# Tuning a minibinder against an Fe-S metabolism associated protein

The target is a bacterial Fe-S metabolism associated domain-containing protein: MSKIEKWRDEFSFLEGNDRLMYIIDLAKNKTSLPVELRTEDRLVKGCMSQIWIDVGLVEDIVRVYYDSDAMITKGITSVICDCFSDISLSEALAITRDDLNQLGIKELLTAQRRNGLSSLIGNIQTRLQRL

The starting design is an 87-residue minibinder: GMRAYVMIEPGNRLSILVKSDSVEKLKAFKEDLFSMFRELGAKILKSKRRGKLLRAVVRSEDPERVLKKIAVVGARHDVDVFPVEPQ

Predicted starting complex, target first:
């Protein structure tokens, strides 16, 4: 099962405020970027919330590192980053915005946050292309 | 571990989400939690569990009291209980 299929299945059980609370729970369990690495070059431009991203390879396996200053934003970021993580570079490069739209996360967001989601995805894809 | 998120919503409703690392622990917590709801006269409007995740909606004329009692039952089950503000 792909990471995207995994998350689709998890979110299919949840509705309304349940999804919000689940996303907040995800943020409590995860950040992979040390606070000292919240640098300007890792900051995602075009987001109203602060999101930091870095991407690397360990033996051809993609690792995505992230943090955020807001719990809901951090939770969303963790899901998006997980979709690109622990897979080969070629697999990660093949992920499209349409693939990620299957998660149904866009529907949970205000218009302002939807723009930030687009910027996050683009930032990860750009970093992957530079590997 | 086990975490419970509780939101007080309009209409004297509480939305509850519980995430556990153990189905058995979750079932035990659910049983005591729902017994407490019935003792308080709170009405369980929705309840679904899938694996390690429980969602419920409860109606009560005193949602703040129900929230406090959720924390009490949670303490007996080693559950971290987090009140969540509506967004």
């Amino acid at each position: 099962m792909s990471k995207i299929e995994k998350w689709r299945d998890e979110f299919s059980f949840l509705e309304g405020n349940d999804r919000l609370m689940y996303i907040i729970d995800l943020a409590k369990n995860k950040t992979s970027l040390p606070v000292e690495l919240r640098t300007e070059d890792r900051l995602v431009k075009g987001c109203m919330s602060q999101i930091w991203i870095d991407v690397g390879l360990v033996e051809d396996i993609v690792r995505v590192y992230y943090d955020s200053d807001a719990m809901i934003t951090k939770g969303i970021t963790s899901v998006i980053c997980d979709c690109f993580s622990d897979i080969s570079l070629s697999e990660a490069l093949a992920i499209t915005r349409d693939d990620l739209n299957q998660l149904g996360i866009k529907e949970l967001l205000t218009a302002q946050r939807r723009n930030g989601l687009s910027s996050l995805i683009g930032n990860i894809q750009t970093r992957l292309q530079r590997l | 571990g086990m975490r419970a998120y509780v939101m007080i919503e309009p209409g004297n409703r509480l939305s509850i989400l519980v995430k556990s690392d153990s189905v058995e622990k979750l079932k035990a917590f659910k049983e005591d939690l729902f017994s407490m709801f019935r003792e308080l006269g709170a009405k369980i409007l929705k309840s679904k569990r899938r694996g390690k995740l429980l969602r419920a909606v409860v109606r009560s004329e005193d949602p703040e009291r129900v929230l406090k009692k959720i924390a009490v039952v949670g303490a007996r089950h080693d559950v971290d209980v987090f009140p969540v503000e509506p967004q």

The site is largely helical. Target L20, M21, Y22 and I24 offer nonpolar surface beside charged D18, D25 and K28, while a neighbouring loop carries F13, L14 and E15. The binder meets them with a five-stranded sheet.

All structures and binding outcomes here are computer predictions, not measurements. Each variant makes substitutions in the parent, the best binder so far, and is compared with it.

## 1. Positions 19, 48 and 53

Q: Binder K19 forms a salt bridge with target D25, K48 touches target F13, and L53 touches target F13 and Y22. Is binding worse after K to M at position 19, K to W at 48 and L to I at 53?

A: Yes, it is predicted to be far worse. No reliable pose emerges. Losing the salt bridge may contribute, but the three effects cannot be separated.

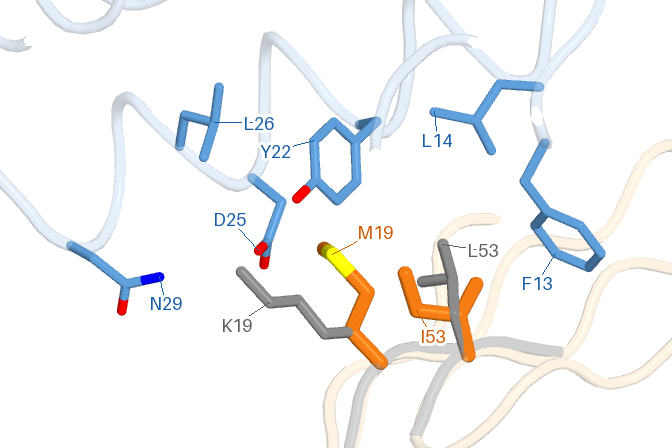
Substitutions at 53 and 19 on the parent's pose, with old side chains gray, new ones orange, and target residues including F13, Y22 and D25 blue. Here and below, any dashes link polar atoms that lie close in one sampled model; only those that persist from model to model count as bonds in the text.

## 2. Positions 15, 17 and 82

Q: Binder S15 grazes target D18 and M21, L17 rests on target M21 and Y22, and F82 meets target K28. Are S to L at position 15, L to I at 17 and F to Q at 82 worthwhile?

A: Probably not; predicted binding falls sharply, and the binder's placement is uncertain. Extra bulk and altered branching may fit poorly around target M21.

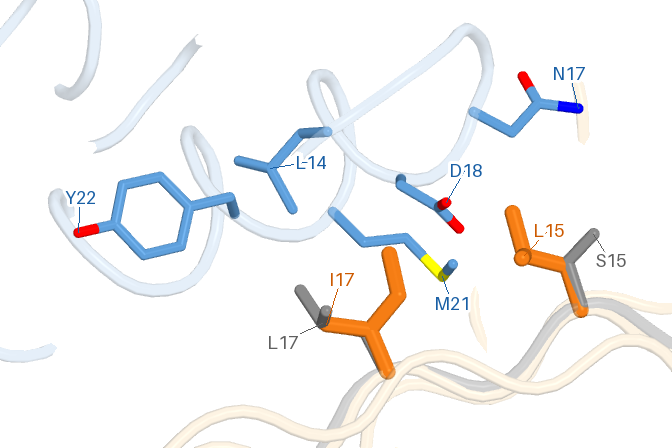
Substitutions at 17 and 15 on the parent's pose, near target D18, M21 and Y22.

## 3. Positions 5 and 82

Q: Binder Y5 contacts target M21, I24, D25 and K28, hydrogen bonding to D25, while binder F82 also touches K28. Would Y to N at position 5 with F to W at 82 beat the parent?

A: Probably not; it is expected to fall far short, with no dependable pose. Asparagine is probably too short to replace tyrosine, though tryptophan may also interfere.

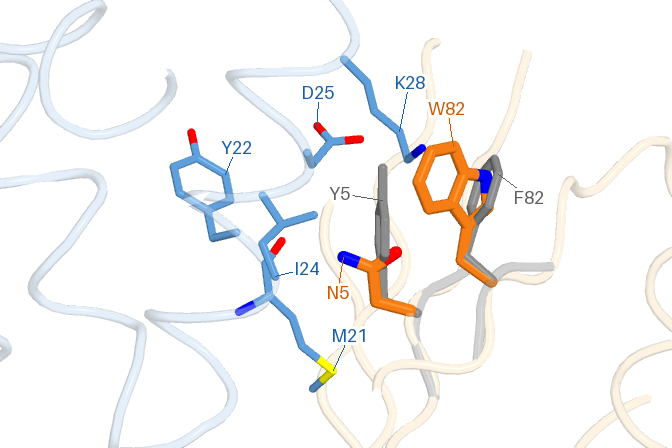
Substitutions at 5 and 82 on the parent's pose, near target M21, D25 and K28.

## 4. Positions 5 and 15

Q: Binder Y5 spans target M21, I24, D25 and K28, and S15 skims target D18 and M21. Do Y to N at position 5 and S to T at 15 weaken binding?

A: Yes, modelled binding is worse. The binder sits differently, and neither new residue keeps a steady contact, suggesting that the tyrosine helps set the pose.

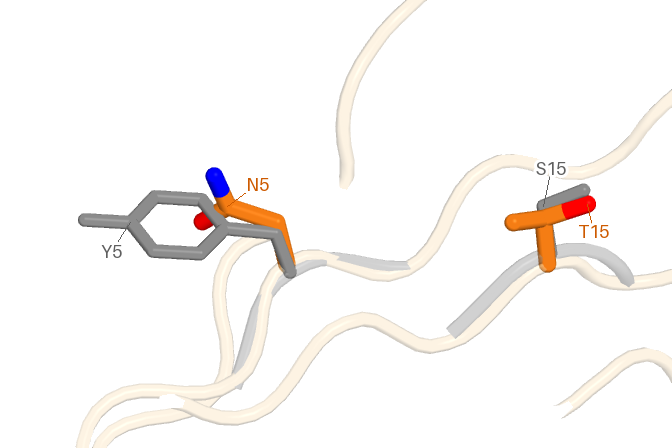
Substitutions at 5 and 15, with the parent laid onto the variant's pose.

## 5. Positions 82 and 84

Q: Binder F82 leans on target K28, and loop residue V84 on target M21 and I24. Is F to Y at position 82 with V to Q at 84 worth making?

A: Probably not; a large loss is predicted, without a clear pose. Both substitutions add polarity, which may be costly against nonpolar surface.

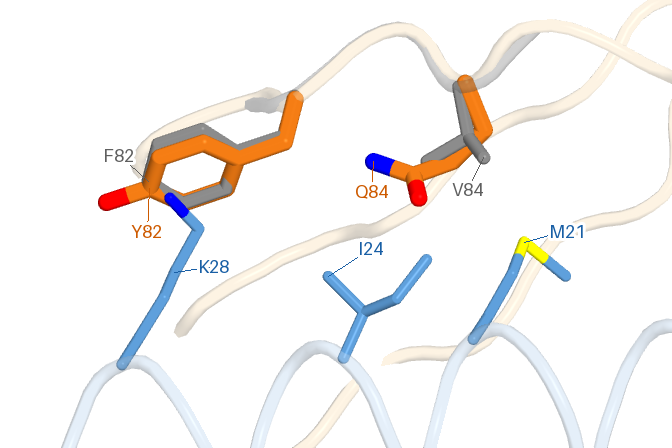
Substitutions at 82 and 84 on the parent's pose, near target M21, I24 and K28.

## 6. Position 84

Q: Would V to M at position 84 alone, where the binder meets target M21 and I24, outperform the parent?

A: Probably not; computed binding is far weaker, and no convincing pose appears. Methionine is also nonpolar, so valine's compact shape seems to matter.

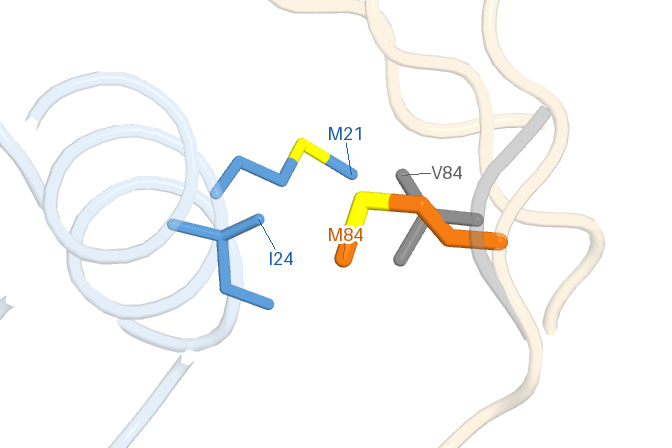
V to M at position 84, near target M21 and I24.

## 7. Positions 46, 55 and 87

Q: Binder K46 pairs with target E15, R55 bridges target E15 and D18 while touching F13, and Q87 meets target L20. Is binding worse after K to P at position 46, R to K at 55 and Q to H at 87?

A: Yes, much worse in the prediction, which leaves the pose unresolved. Proline lacks a backbone NH and may disrupt the third strand.

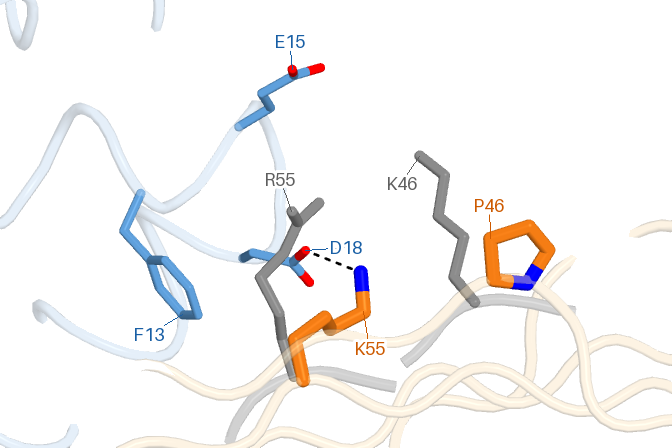
Substitutions at 55 and 46, near target F13, E15 and D18.

## 8. Positions 3, 50 and 55

Q: Binder R3 pairs with target D25, R50 lies against target F13, and R55 engages target F13, E15 and D18. Do R to E at position 3, R to A at 50 and R to T at 55 pay off?

A: Probably not; binding is predicted to fall. The pose changes, and none of the new residues holds a contact. Glutamate may be repelled by target D25.

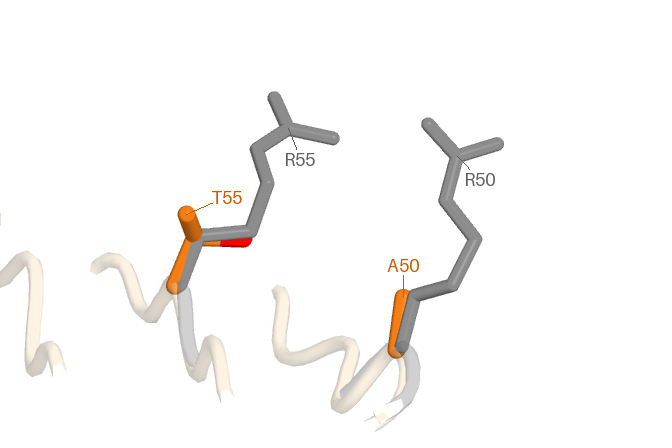
Substitutions at 55 and 50, with the parent laid onto the variant's pose.

## 9. Position 50

Q: Binder R50 reaches target F13 from the third strand. Would R to V at position 50 beat the parent?

A: Probably not; it is predicted to trail badly, with no trustworthy pose. Arginine's long, flat-ended side chain may cover an aromatic ring that valine cannot reach.

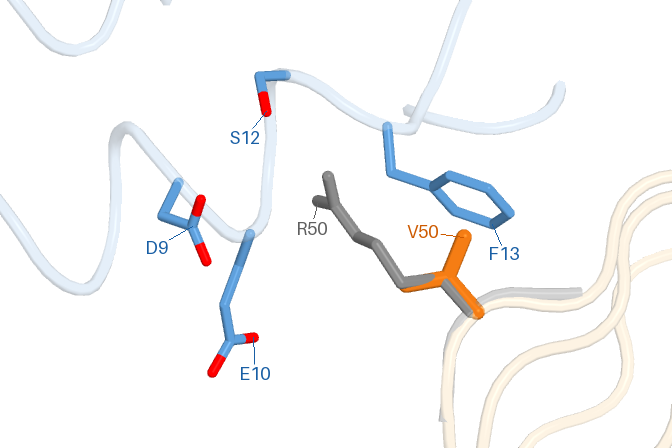
R to V at position 50 on the parent's pose, near target E10 and F13.

## 10. Position 55

Q: Binder R55, on the fourth strand, touches target F13 and forms salt bridges with E15 and D18. Does R to A at position 55 make a worse binder?

A: No, predicted binding improves, and this variant becomes the parent. Alanine only brushes target L14 and D18. However, binder K48 gains a hydrogen bond to the target F13 backbone and a salt bridge with E15, and binder L53 reaches target L14. Removing bulk apparently lets the neighbours fit the target loop better.

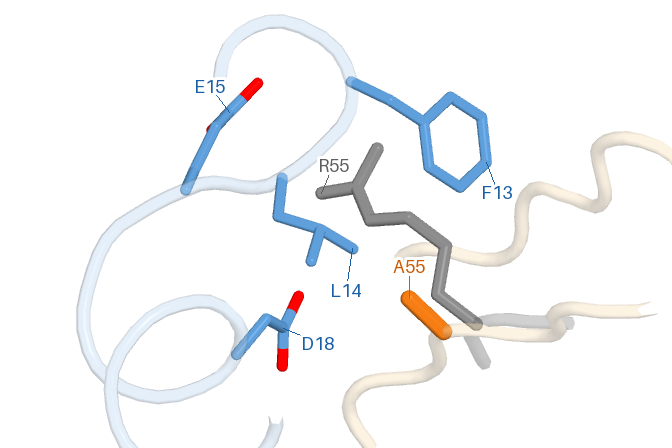
R to A at position 55, near target F13, L14, E15 and D18.

## 11. Positions 3 and 19

Q: Binder R3 and K19 both pair with target D25. Are R to D at position 3 and K to H at 19 worth trying?

A: Probably not; expected binding drops steeply, and no pose is secure. An acid and a mostly neutral histidine likely leave target D25 without a countercharge.

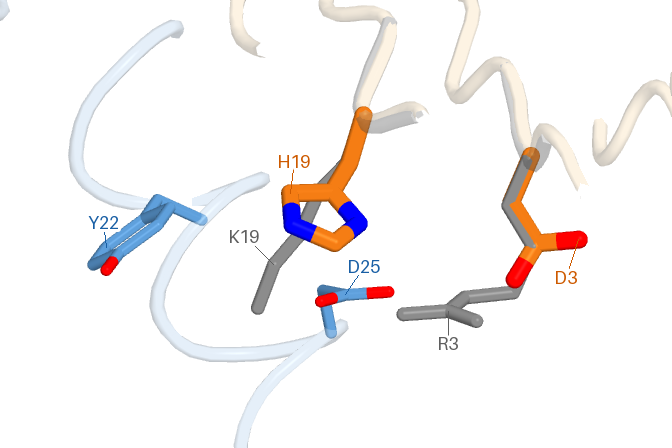
Substitutions at 19 and 3 on the parent's pose, near target Y22 and D25.

## 12. Positions 19, 49 and 53

Q: Binder K19 pairs with target D25, R49 grazes target F13, and L53 contacts target F13, L14 and Y22. Would K to R at position 19, R to I at 49 and L to M at 53 surpass the parent?

A: Probably not; the variant is predicted to fall short. Those contacts persist, and binder R19 adds target Y22, so the contacts do not explain the loss.

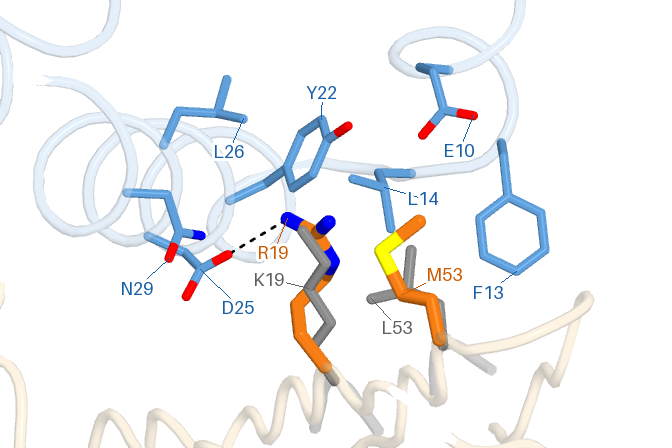
Substitutions at 53 and 19, near target F13, L14, Y22 and D25.

## 13. Positions 17 and 48

Q: Binder L17 sits against target M21 and Y22, while K48 holds target F13 and E15. Does binding suffer with L to Y at position 17 and K to L at 48?

A: Yes, severely, according to a prediction that yields no firm pose. Tyrosine may crowd the target helix, and leucine cannot make lysine's polar bonds.

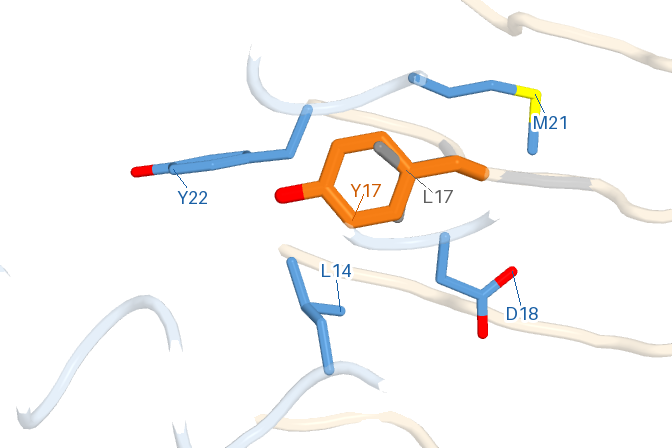
L to Y at position 17 on the parent's pose, near target M21 and Y22.

## 14. Position 15

Q: Binder S15, on the second strand, lightly touches target D18 and M21. Is S to A at position 15 worthwhile?

A: Probably not; modelled binding declines. Alanine drops the hydroxyl but makes the same faint contacts, leaving the cause unclear.

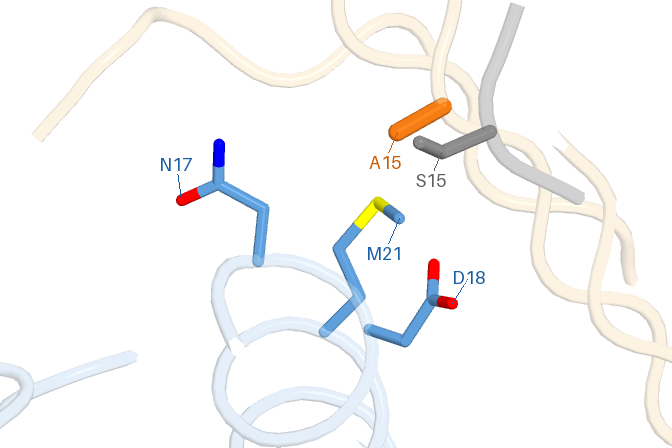
S to A at position 15, near target N17, D18 and M21.

## 15. Positions 19, 28 and 35

Q: Binder K19 pairs with target D25, whereas binder helix residues A28 and S35 have no lasting target contact. Would K to N at position 19, A to R at 28 and S to A at 35 beat the parent?

A: Probably not; they are predicted to be about even, so the parent stays. The helix positions remain out of contact, and binder N19 hydrogen bonds to target D25, perhaps standing in for the salt bridge.

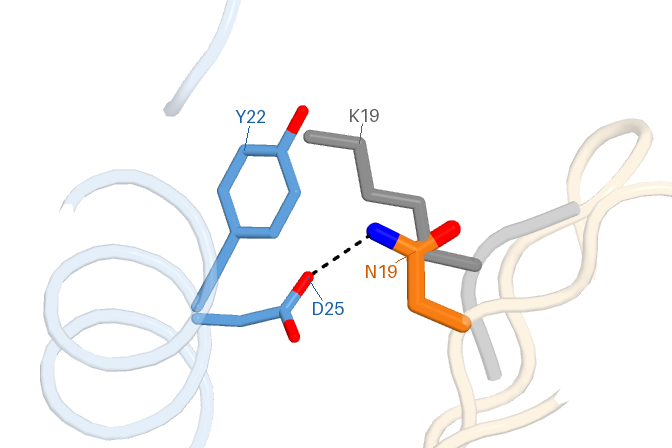
K to N at position 19, near target Y22 and D25.

## 16. Position 17

Q: Binder L17 nestles against target M21 and Y22. Is binding weaker after L to F at position 17?

A: Yes, it is computed to be far weaker. The ring keeps both contacts and adds target L14, but binder L53 loses target L14 and Y22. The larger residue seems to displace its neighbour.

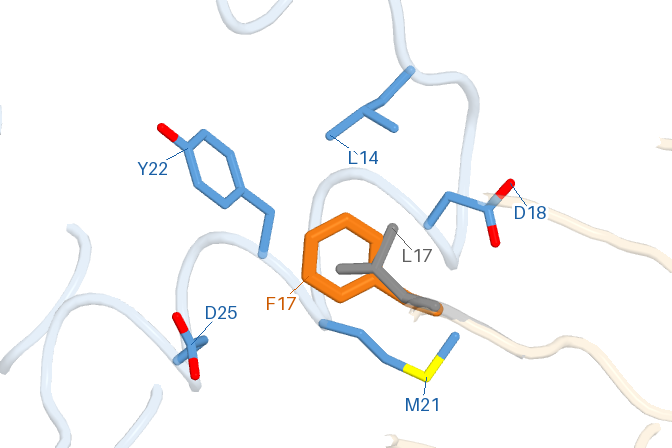
L to F at position 17, near target L14, M21 and Y22.

## 17. Positions 15, 19 and 57

Q: Binder S15 skims target D18 and M21, K19 pairs with target D25, and fourth-strand V57 has no consistent target contact. Are S to A at position 15, K to N at 19 and V to A at 57 worth combining?

A: Probably, yes. A gain is predicted, and all three pass into the new parent. Binder A15 keeps the faint contacts, N19 hydrogen bonds to target D25, and A57 stays out of contact. Binder Y5 and V84 regain packing against target I24, and L17 adds target L14, although binder K46 and K48 lose their bridges to target E15. Smaller side chains may together let the sheet settle differently, but none can take sole credit.

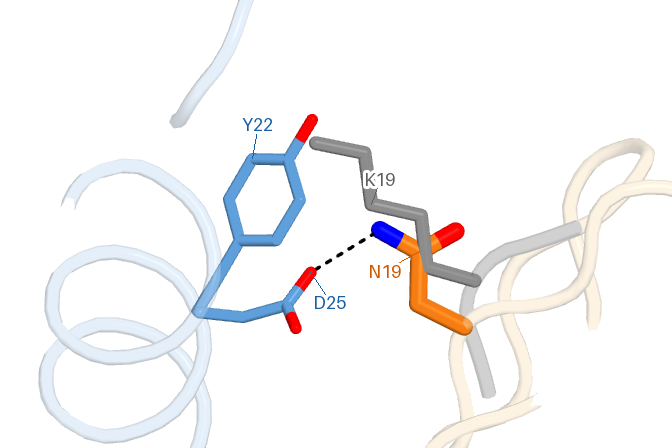
K to N at position 19, near target Y22 and D25.

## 18. Positions 17, 48 and 53

Q: Binder L17 and L53 together cover target F13, L14, M21 and Y22, while K48 touches target F13 and bonds to its backbone. Would L to F at position 17, K to Y at 48 and L to W at 53 outdo the parent?

A: Probably not; predicted binding lags far behind, with no credible pose. Three aromatic side chains likely overfill this patch.

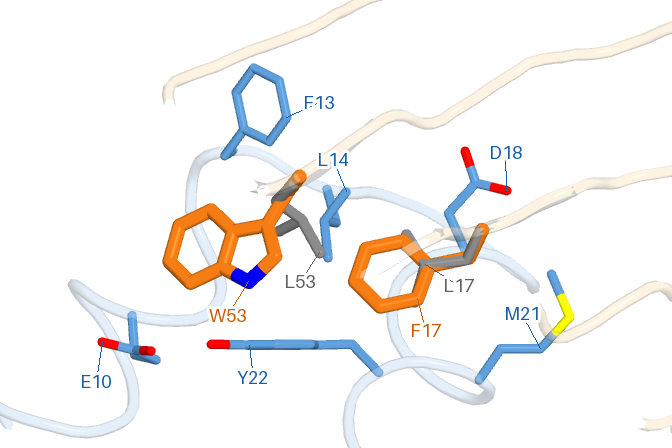
Substitutions at 17 and 53 on the parent's pose, near target F13, L14, M21 and Y22.

## 19. Positions 82 and 85

Q: Binder F82, on the fifth strand, rests on target K28, and loop residue E85 has no stable target contact. Is binding worse after F to V at position 82 and E to P at 85?

A: No, it is predicted to be better, and both are kept. Binder V82 meets target M71, P85 grazes target I72, and V84 now packs against I72 too. Binder D80 pairs with target K28, although R3 now lies near that like charge and binder Q87 loses a hydrogen bond to target R113. Valine may make room while proline stiffens the loop, but neither is tested alone.

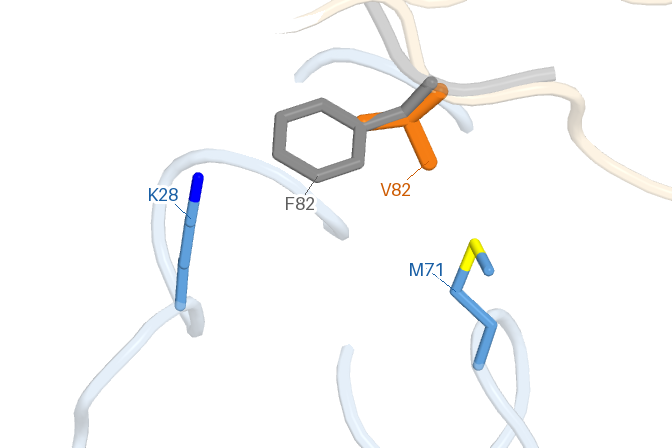
F to V at position 82, near target K28 and M71.

## What this target wants

The best design overall is variant 19: GMRAYVMIEPGNRLAILVNSDSVEKLKAFKEDLFSMFRELGAKILKSKRRGKLLAAAVRSEDPERVLKKIAVVGARHDVDVVPVPPQ

It carries A15, N19, A55, A57, V82 and P85, and is predicted to bind far better than the starting design, in a well-defined pose.

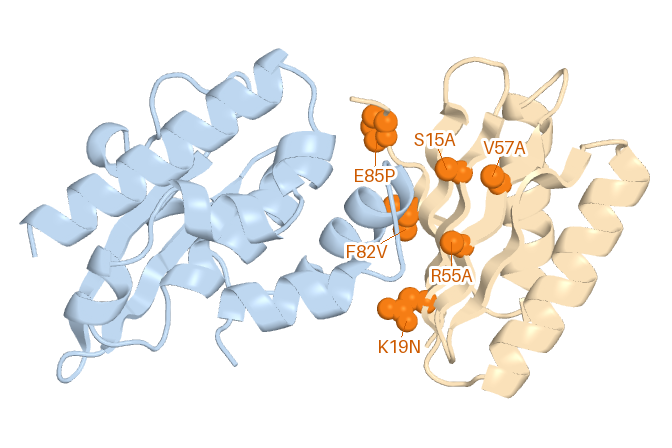
The final complex, with the target pale blue, the binder pale orange, and side chains that differ from the start as orange spheres.

The predictions favor a closely fitted nonpolar centre: binder Y5, M7 and L17 around target M21, and binder L53 against target F13, L14 and Y22. Compact valines at 82 and 84 reach target M71, with the latter also covering M21, I24 and I72.

At the rim, they favor long side chains at binder 48 and 50 over target F13, and a small one at 55. Target D25 takes a salt bridge from binder R3 and hydrogen bonds from Y5 and N19. Binder E9, K46 and D80 supply polar partners for target N17, D18 and K28 respectively, while binder Q87 bonds to the backbone of target L108 and T110.

The predictions discourage aromatics at binder 17, longer side chains at 84 and valine at 50. Less certainly, since these come only in combinations, they also discourage acids at 3 and loss of the tyrosine at 5. Overall, they favor side chains that leave their neighbours room to pack, even at the cost of a salt bridge.